Interviewer: The target is a UPF0033 domain-containing protein from Cyanobacteriota: MSDSPLSEHNYNNNQPFIADAHLDLRGTPCPINFVRTKLKLEQMPPNSLLEVWLDPGEPVEQVPDSLVMEGYQLESIEERQEFFSLLIRRPTSLSIMER

The starting antibody Fv has these heavy (HC) and light (LC) chains: VH: QVQLVQSGAEVKKPGSSVKVSCKASGYNIRLNAHHWVRQAPGQGLEWIGVILLFFDKTAYNQKFKGRATITADKSTSTAYMELSSLRSEDTAVYYCARGESVEPRGGGGFIVWGQGTLVTVSS VL: QIQLTQSPSSLSASVGDRVTITCSASSSVNYMYWYQQKPGKAPKAWIYKTSNLESGVPSRFSGSGSGTDYTLTISSLQPEDFATYYCQQGEDDDYTFGGGTKVEIK

This is the structural model for those sequences.
């Protein structure tokens, strides 16, 4: 049982997400991939949606957690045949969870 | 290489509970959605629920709310489904399945299925 | 809860025949998914997001549709295509399956 706000919300939205920008980071190691994702998100308007492609292994295992820890909203993780696609939203205000 | 291996068949009495396990190998259990689906003999497929570990979210088919509990253990890469207050109508093959994507909104299809666990409920 | 109606519930056809299975949703959905299930086996993912074939699925299979009406087509039926096919939708934590279409080879 999860107490997270996300687990209790009904996301009653039947429209697919449409990314506002795309960043292909396959072949880019940690932590450079994380830094580039952050820089791209900070160049985008609040509430913008960024699609990021990451390699399996360390990139997809660490980058999503790092982004969430810094207050970005992870809308989806999709496994494609040889990589992962992340949809990351820049929130309307950046709140950093320092717990 | 990606596999979901389920625990063995069970025979249960009405009113008892069953807990079926589903061990994932070949992928990160935290980065995937873990669904449970059942199929009564000669019948179609029926979704039970899902756990999304990354988002600390579970969701259940309203039919099973209050009776089904889905959990997972990252350290053993194993998902579990427990169904309580069993009735004869719960006799079915229970499948675990991996979703194609992980979204807090829910959605998608099932890309990898376990081999199934037959649960027989009889007096 | 979105209900999916598959038609026909069963069919018999000869090797080489074109086979079409339909799936109608009670309200509009974004995507339809299809599974093949052989007797005694778990379902296998077959078509995802309406029209995309899973790895290893023969090109004689295709999927199409939008809104409430979706189809799975086998352009030239082969003996190994004997199975039951299920459609499935998943939106807003509402995952439902059609009743299945059993395909038999004459």
């Amino acid at each position: 049982m999860s107490d997270s706000p996300l687990s209790e919300h009904n996301y009653n939205n039947n429209q697919p997400f449409i990314a506002d920008a795309h960043l292909d980071l396959r072949g880019t190691p940690c932590p450079i991939n994380f830094v580039r994702t952050k820089l791209k998100l900070e160049q985008m308007p609040p509430n913008s949606l960024l699609e990021v492609w990451l390699d399996p292994g360390e990139p997809v295992e660490q980058v999503p957690d790092s982004l969430v820890m810094e207050g970005y909203q992870l809308e989806s993780i999709e496994e494609r045949q040889e990589f992962f696609s992340l949809l990351i939203r820049r929130p309307t205000s950046l709140s950093i969870m320092e717990r | 290489q990606v596999q979901l291996v389920q625990s063995g068949a069970e025979v249960k009495k009405p009113g008892s509970s069953v807990k079926v396990s589903c061990k994932a190998s070949g992928y990160n259990i935290r980065l995937n959605a873990h669904h449970w689906v059942r199929q009564a003999p000669g019948q179609g497929l029926e979704w039970i629920g899902v756990i999304l570990l990354f988002f600390d979210k579970t969701a259940y088919n309203q039919k099973f709310k209050g009776r089904a509990t889905i959990t997972a253990d990252k350290s053993t890469s194993t998902a579990y489904m427990e169904l309580s207050s069993l009735r004869s109508e719960d006799t079915a093959v229970y499948y675990c399945a991996r979703g194609e994507s992980v979204e807090p909104r829910g959605g998608g299809g099932f890309i990898v299925w376990g081999q199934g666990t037959l649960v027989t409920v009889s007096s | 809860q979105i209900q999916l109606t598959q038609s026909p519930s069963s069919l018999s056809a000869s090797v080489g025949d074109r086979v079409t299975i339909t799936c109608s949703a009670s309200s509009s959905v974004n995507y339809m998914y299809w599974y093949q299930q052989k007797p005694g086996k778990a379902p296998k993912a077959w078509i995802y997001k309406t029209s995309n074939l899973e790895s290893g699925v023969p090109s004689r299979f295709s999927g199409s549709g939008s809104g409430t009406d979706y189809t799975l087509t086998i352009s030239s039926l082969q003996p190994e295509d004997f199975a039951t096919y299920y459609c499935q939708q998943g939106e807003d934590d509402d995952y439902t399956f059609g009743g299945g279409t059993k395909v038999e080879i004459k």

Where do they meet?

Designer: Numbering runs sequentially along each chain, and residues without an HC or LC label are the target's. CDR-H3 follows the acidic strand from Gln73 to Glu79. CDR-H1 and CDR-H2 reach the helical stretch from Val60 to Val68, while CDR-L1 and HC Arg105 meet the loop from Asn13 to Phe17. All structures and binding outcomes here are predictions, with no measured affinities behind them.

Interviewer: Each candidate is compared with the best so far, the template. What does HC Arg105Trp do?

Designer: This CDR-H3 arginine rests against Asn13 and Phe17 and hydrogen-bonds to the Gln15 backbone. With tryptophan, predicted binding is greatly reduced. No reliable pose emerges, so a poor fit for the bulky ring is only a guess.

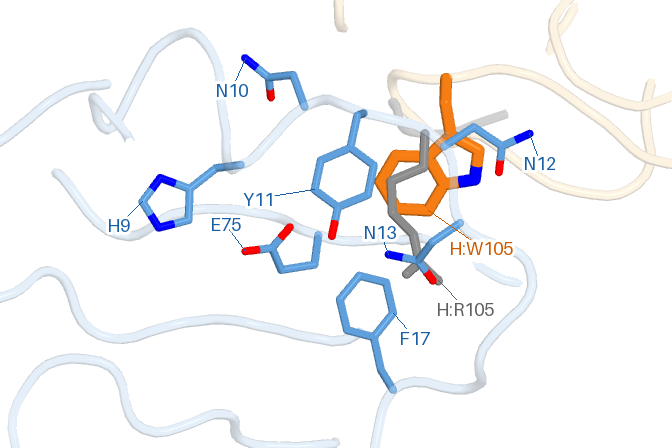
HC Arg105Trp, with the old side chain gray, the new one orange, and target residues including Asn13 and Phe17 blue. Here and below, any dashes link polar atoms that lie close in one sampled model; the text counts only contacts that most of the models share.

Interviewer: And next door, HC Pro104Arg?

Designer: Proline only grazes Leu74 and Glu75. The mutation is computed to be favorable and enters the template. In a shifted pose, arginine hydrogen-bonds to the Leu74 backbone and meets Glu75 through packing, a salt bridge and a backbone-to-backbone hydrogen bond. Proline lacks a backbone NH, so replacing it probably helps the loop pair with the strand.

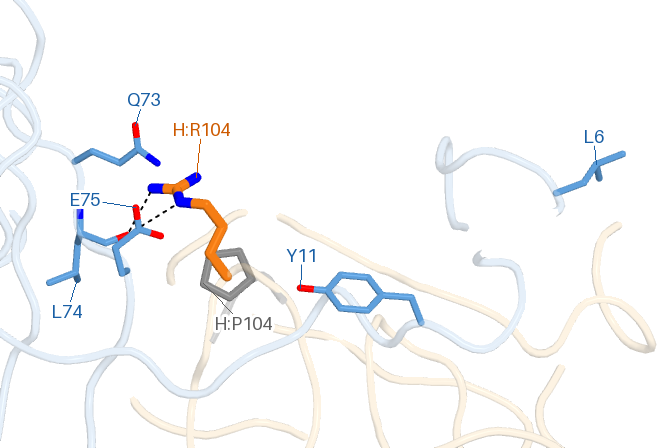
HC Pro104Arg beside target Gln73, Leu74 and Glu75.

Interviewer: What about HC Arg98Ile?

Designer: This arginine, at the base of CDR-H3, forms a salt bridge with Glu79. Predicted binding is reduced. The pose is uncertain, but isoleucine cannot pair with a carboxylate, which plausibly explains the loss.

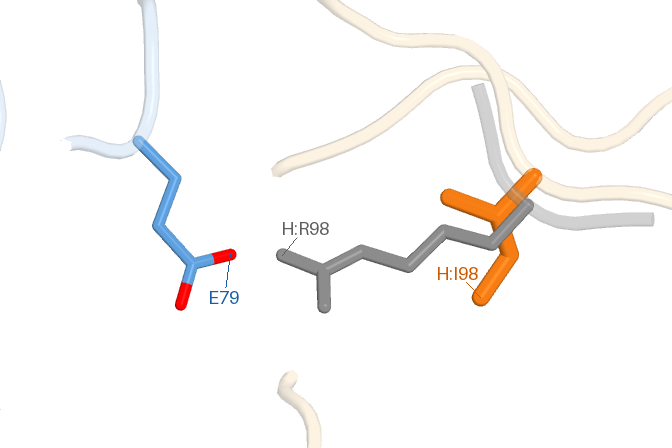
HC Arg98Ile with target Glu79.

Interviewer: How does HC Arg105Gln/LC Ser27Gln fare?

Designer: The arginine now contacts Phe17 and the Gln15 backbone, while the CDR-L1 serine brushes Asn10. The pair is computed to be unfavorable. Neither glutamine holds a lasting contact, the pose moves, and HC Arg104 stops packing against Glu75. Neither mutation can be blamed alone.

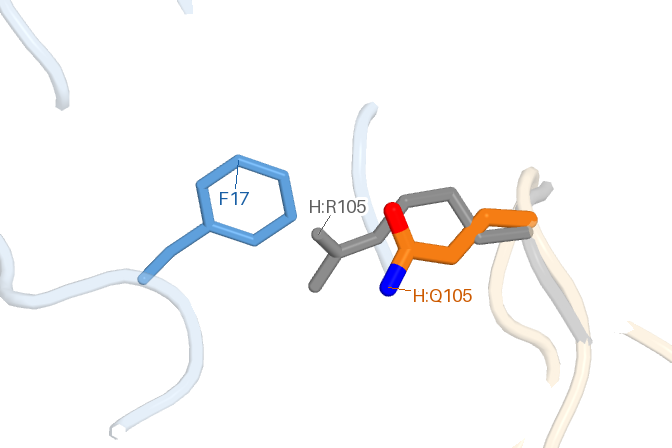
HC Arg105Gln near target Phe17, with the old binder overlaid on the new pose.

Interviewer: What happens with HC Phe54Arg in CDR-H2?

Designer: The ring nestles between helix and strand, against Pro64, Asp65, Val68, Leu74 and Ile77. Predicted binding is reduced. Arginine keeps Leu74 and forms a salt bridge with Asp65, and CDR-H1 gains contacts, but these apparently cannot replace the ring's hydrophobic packing. HC Glu100 also approaches the like-charged Glu78.

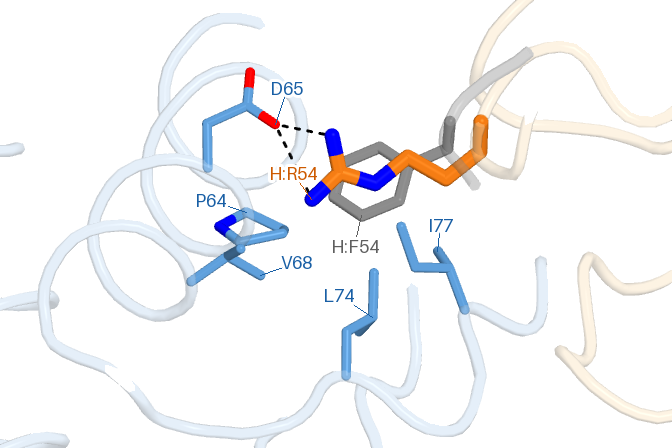
HC Phe54Arg among target Pro64, Asp65, Val68, Leu74 and Ile77.

Interviewer: And HC Arg98Trp?

Designer: This replaces Glu79's salt-bridge partner and is computed to be unfavorable. Tryptophan hardly reaches Glu79, and the pose shifts. CDR-H3 makes some new contacts, but HC Val102 and HC Arg104 lose their backbone pairing with the strand. The salt bridge may help position the whole loop.

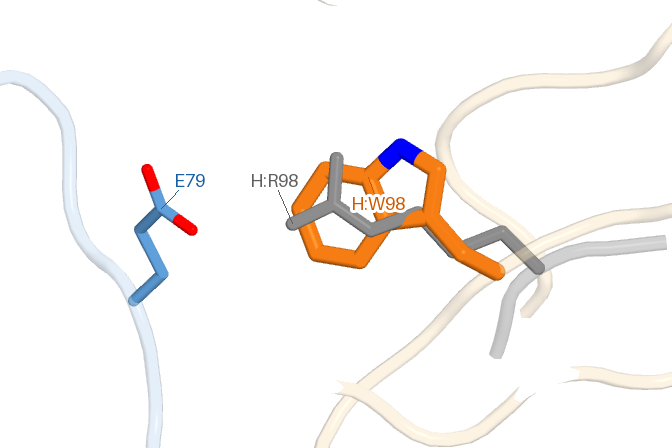
HC Arg98Trp with target Glu79.

Interviewer: What comes of HC Arg104Leu/Arg105Thr?

Designer: The first arginine holds Leu74 and Glu75, the second Gln15 and Phe17. Predicted binding is sharply reduced, and no trustworthy pose remains. Losing polar contacts to strand and loop together may be responsible, though the effects cannot be separated.

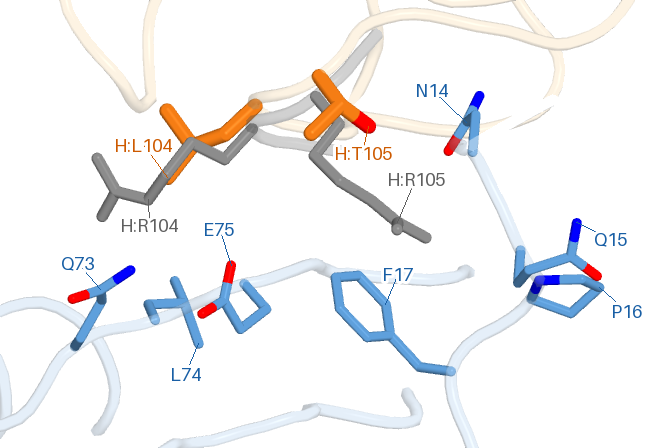
HC Arg104Leu/Arg105Thr overlaid on the earlier pose, near target Gln15, Phe17, Leu74 and Glu75.

Interviewer: And HC Phe55Lys/Arg98His?

Designer: The CDR-H2 phenylalanine leans on Leu74, and the arginine pairs with Glu79. This candidate is computed to be strongly unfavorable. It cannot be placed with confidence, but it probably weakens a hydrophobic contact and a charge pair at once, since histidine is mostly neutral.

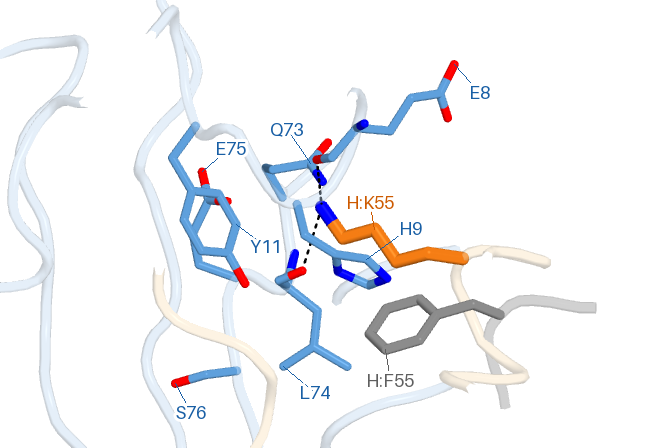
HC Phe55Lys with target residues including Gln73, Leu74 and Glu75.

Interviewer: What does HC Asn32Tyr do in CDR-H1?

Designer: Asparagine has no stable contact with the target. Predicted binding is greatly improved, and tyrosine joins the template. It hydrogen-bonds to Glu79 and lies against both Glu79 and Phe84. HC Leu31 gains packing with Phe84, HC Val102 with Ile77, and HC Glu100 pairs backbones with Glu79. The polar-tipped ring seems to fill a gap and settle its neighbors.

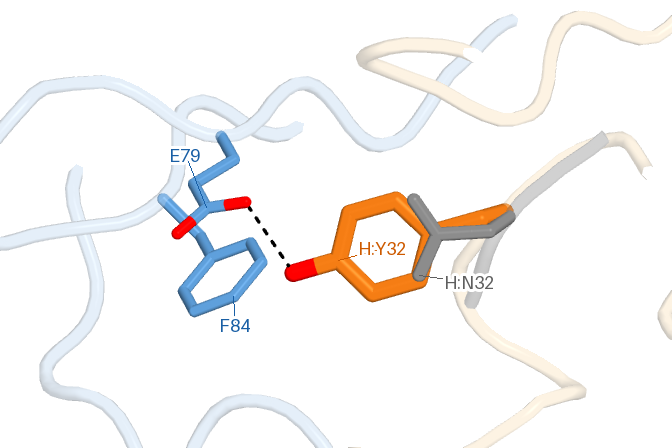
HC Asn32Tyr with target Glu79 and Phe84.

Interviewer: How about HC Leu53Val?

Designer: This CDR-H2 leucine makes no persistent target contact. Predicted binding is essentially unchanged, so the template stays. Valine makes none either, which likely explains the tolerance.

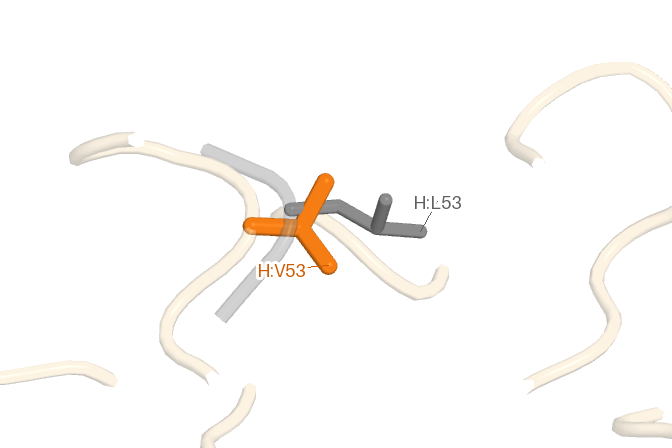
HC Leu53Val, with no target residue close enough to draw.

Interviewer: And HC Arg30Lys?

Designer: The CDR-H1 arginine forms a salt bridge with Asp65. The swap is computed to be about neutral and is not kept. Lysine makes the same bridge, so either positive side chain appears to serve.

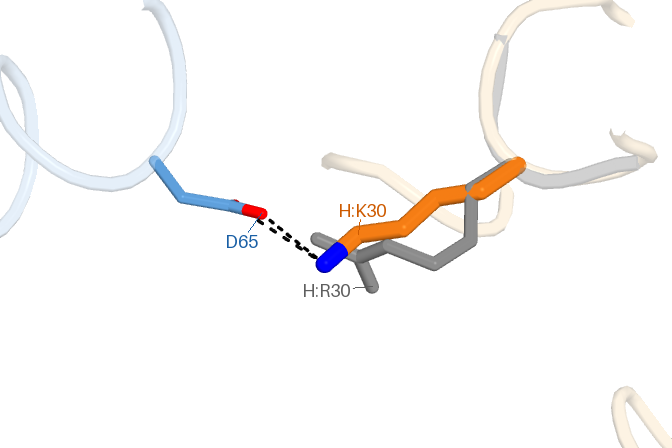
HC Arg30Lys with target Asp65.

Interviewer: What about HC Ser101Gly/LC Asp92Gly?

Designer: The CDR-H3 serine sits against Glu78, and the CDR-L3 aspartate skims Asn13 and Asn14. Predicted binding is improved, and both mutations pass into the template. HC Gly101 only brushes Ile77 and Glu78, while LC Gly92 has no steady partner. The contacts do not explain the gain, and either mutation could be responsible.

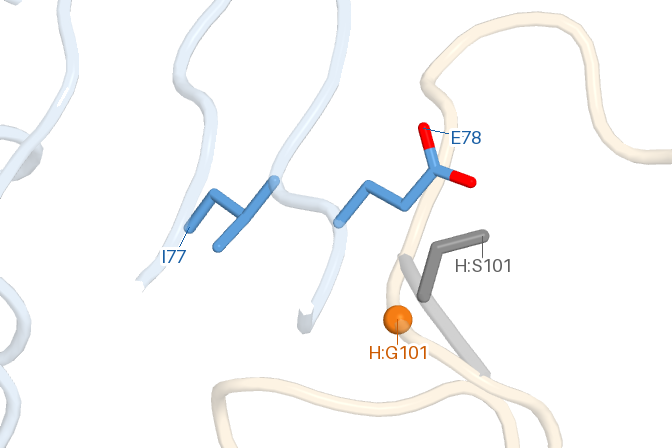
HC Ser101Gly beside target Ile77 and Glu78.

Interviewer: How does HC Arg105Met do?

Designer: Here arginine touches Phe17 and hydrogen-bonds to the backbones of Asn13 and Gln15. Predicted binding is roughly unchanged, and the template keeps arginine. The pose shifts and methionine merely grazes Glu75, so those loop contacts appear dispensable, at least in this template.

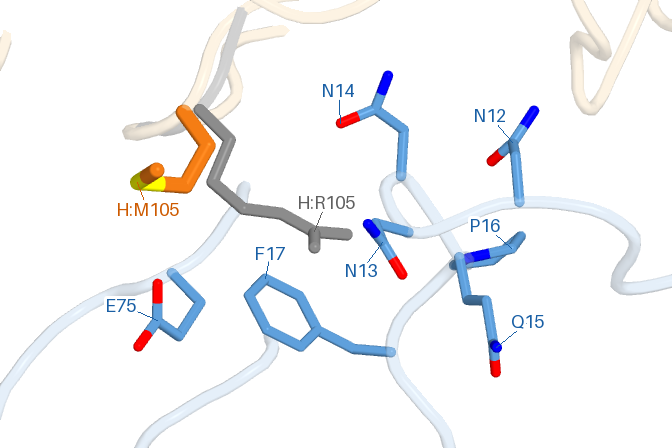
HC Arg105Met near target Asn13, Gln15, Phe17 and Glu75.

Interviewer: And HC Leu31Ile?

Designer: This CDR-H1 leucine lies against Val60 and Phe84. The mutation is computed to be about neutral, so leucine stays. Isoleucine keeps both partners and adds Ile77, suggesting that this hydrophobic patch accepts either shape.

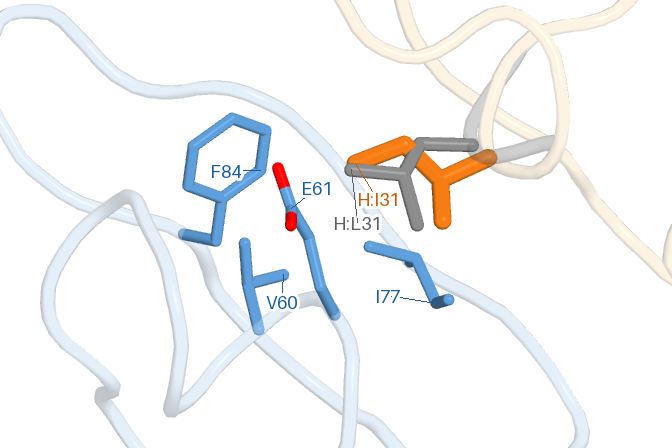
HC Leu31Ile among target Val60, Glu61, Ile77 and Phe84.

Interviewer: What follows from HC Phe55Leu/Val102Thr?

Designer: Phenylalanine touches Leu74, while the CDR-H3 valine packs and pairs backbones with Ile77. Predicted binding is greatly reduced. Both replacements keep those contacts, but the pose shifts, and LC Asn30 and LC Tyr31 lose their packing against Pro16. Modest local changes may tilt the light chain away, though which mutation matters is unresolved.

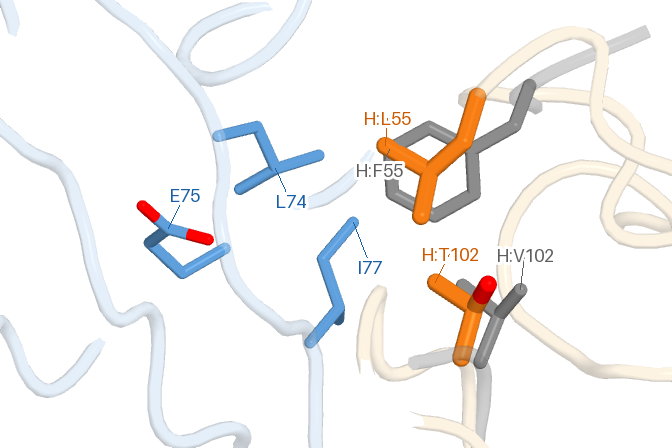
HC Phe55Leu/Val102Thr with target Leu74, Glu75 and Ile77.

Interviewer: And HC Tyr32His/Arg104Tyr?

Designer: The tyrosine engages Glu79 and Phe84. The arginine lies against Gln73 and Glu75, holding the latter by salt bridge and backbone pairing. The combination is computed to be unfavorable. Histidine keeps Glu79 but loses Phe84, while the new tyrosine keeps the backbone bond and touches His9, without the bridge. The pose shifts, and HC Asn28 leaves Glu61. Any of these losses could contribute.

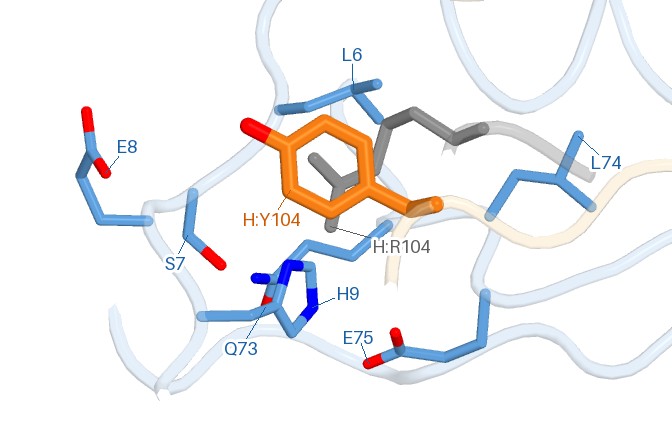
HC Arg104Tyr near target His9, Gln73 and Glu75.

Interviewer: What about HC Arg104Ser?

Designer: The arginine has those same contacts with Gln73 and Glu75. Predicted binding is about unchanged, and the template stands. Serine preserves the backbone pairing and adds hydrogen bonds to Glu75, while HC Glu103 gains contact with Phe17. The salt bridge therefore looks replaceable.

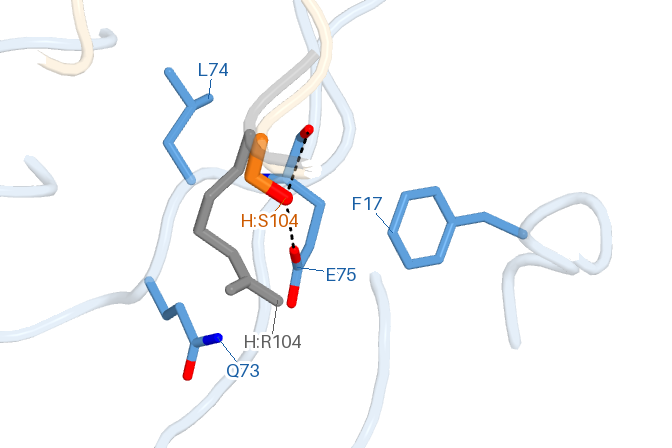
HC Arg104Ser with target Phe17, Gln73, Leu74 and Glu75.

Interviewer: Which candidate ranks highest overall?

Designer: The one carrying HC Asn32Tyr/Ser101Gly/Pro104Arg and LC Asp92Gly. Its predicted binding is greatly improved over the start, and its interface is modelled with confidence. Its sequence is: VH: QVQLVQSGAEVKKPGSSVKVSCKASGYNIRLYAHHWVRQAPGQGLEWIGVILLFFDKTAYNQKFKGRATITADKSTSTAYMELSSLRSEDTAVYYCARGEGVERRGGGGFIVWGQGTLVTVSS VL: QIQLTQSPSSLSASVGDRVTITCSASSSVNYMYWYQQKPGKAPKAWIYKTSNLESGVPSRFSGSGSGTDYTLTISSLQPEDFATYYCQQGEGDDYTFGGGTKVEIK

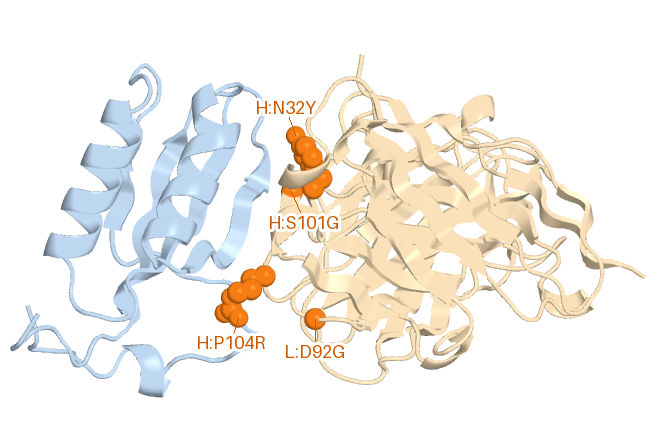
The whole final complex, with the target pale blue, the binder pale orange, and side chains that differ from the start as orange spheres.

Interviewer: So what does this target want from a binder?

Designer: The predictions favor a CDR-H3 backbone paired with Glu75, Ile77 and Glu79, with arginine or serine rather than proline at HC 104. Around Glu79, they favor arginine at HC 98 and tyrosine at HC 32, whose ring also reaches Phe84. Toward the helix, they favor phenylalanine at HC 54 and accept leucine or isoleucine at HC 31 and arginine or lysine at HC 30. Glycines at HC 101 and LC 92 are favored as a pair.

They argue against trading the HC 54 ring for arginine, putting hydrophobic residues at HC 98, or changing HC Phe55 and HC Val102 together. HC 105 tolerates methionine in the final design, whereas tryptophan fares badly in the starting one. Acidic as the site is, the predictions favor positive charge only where it leaves the hydrophobic packing intact.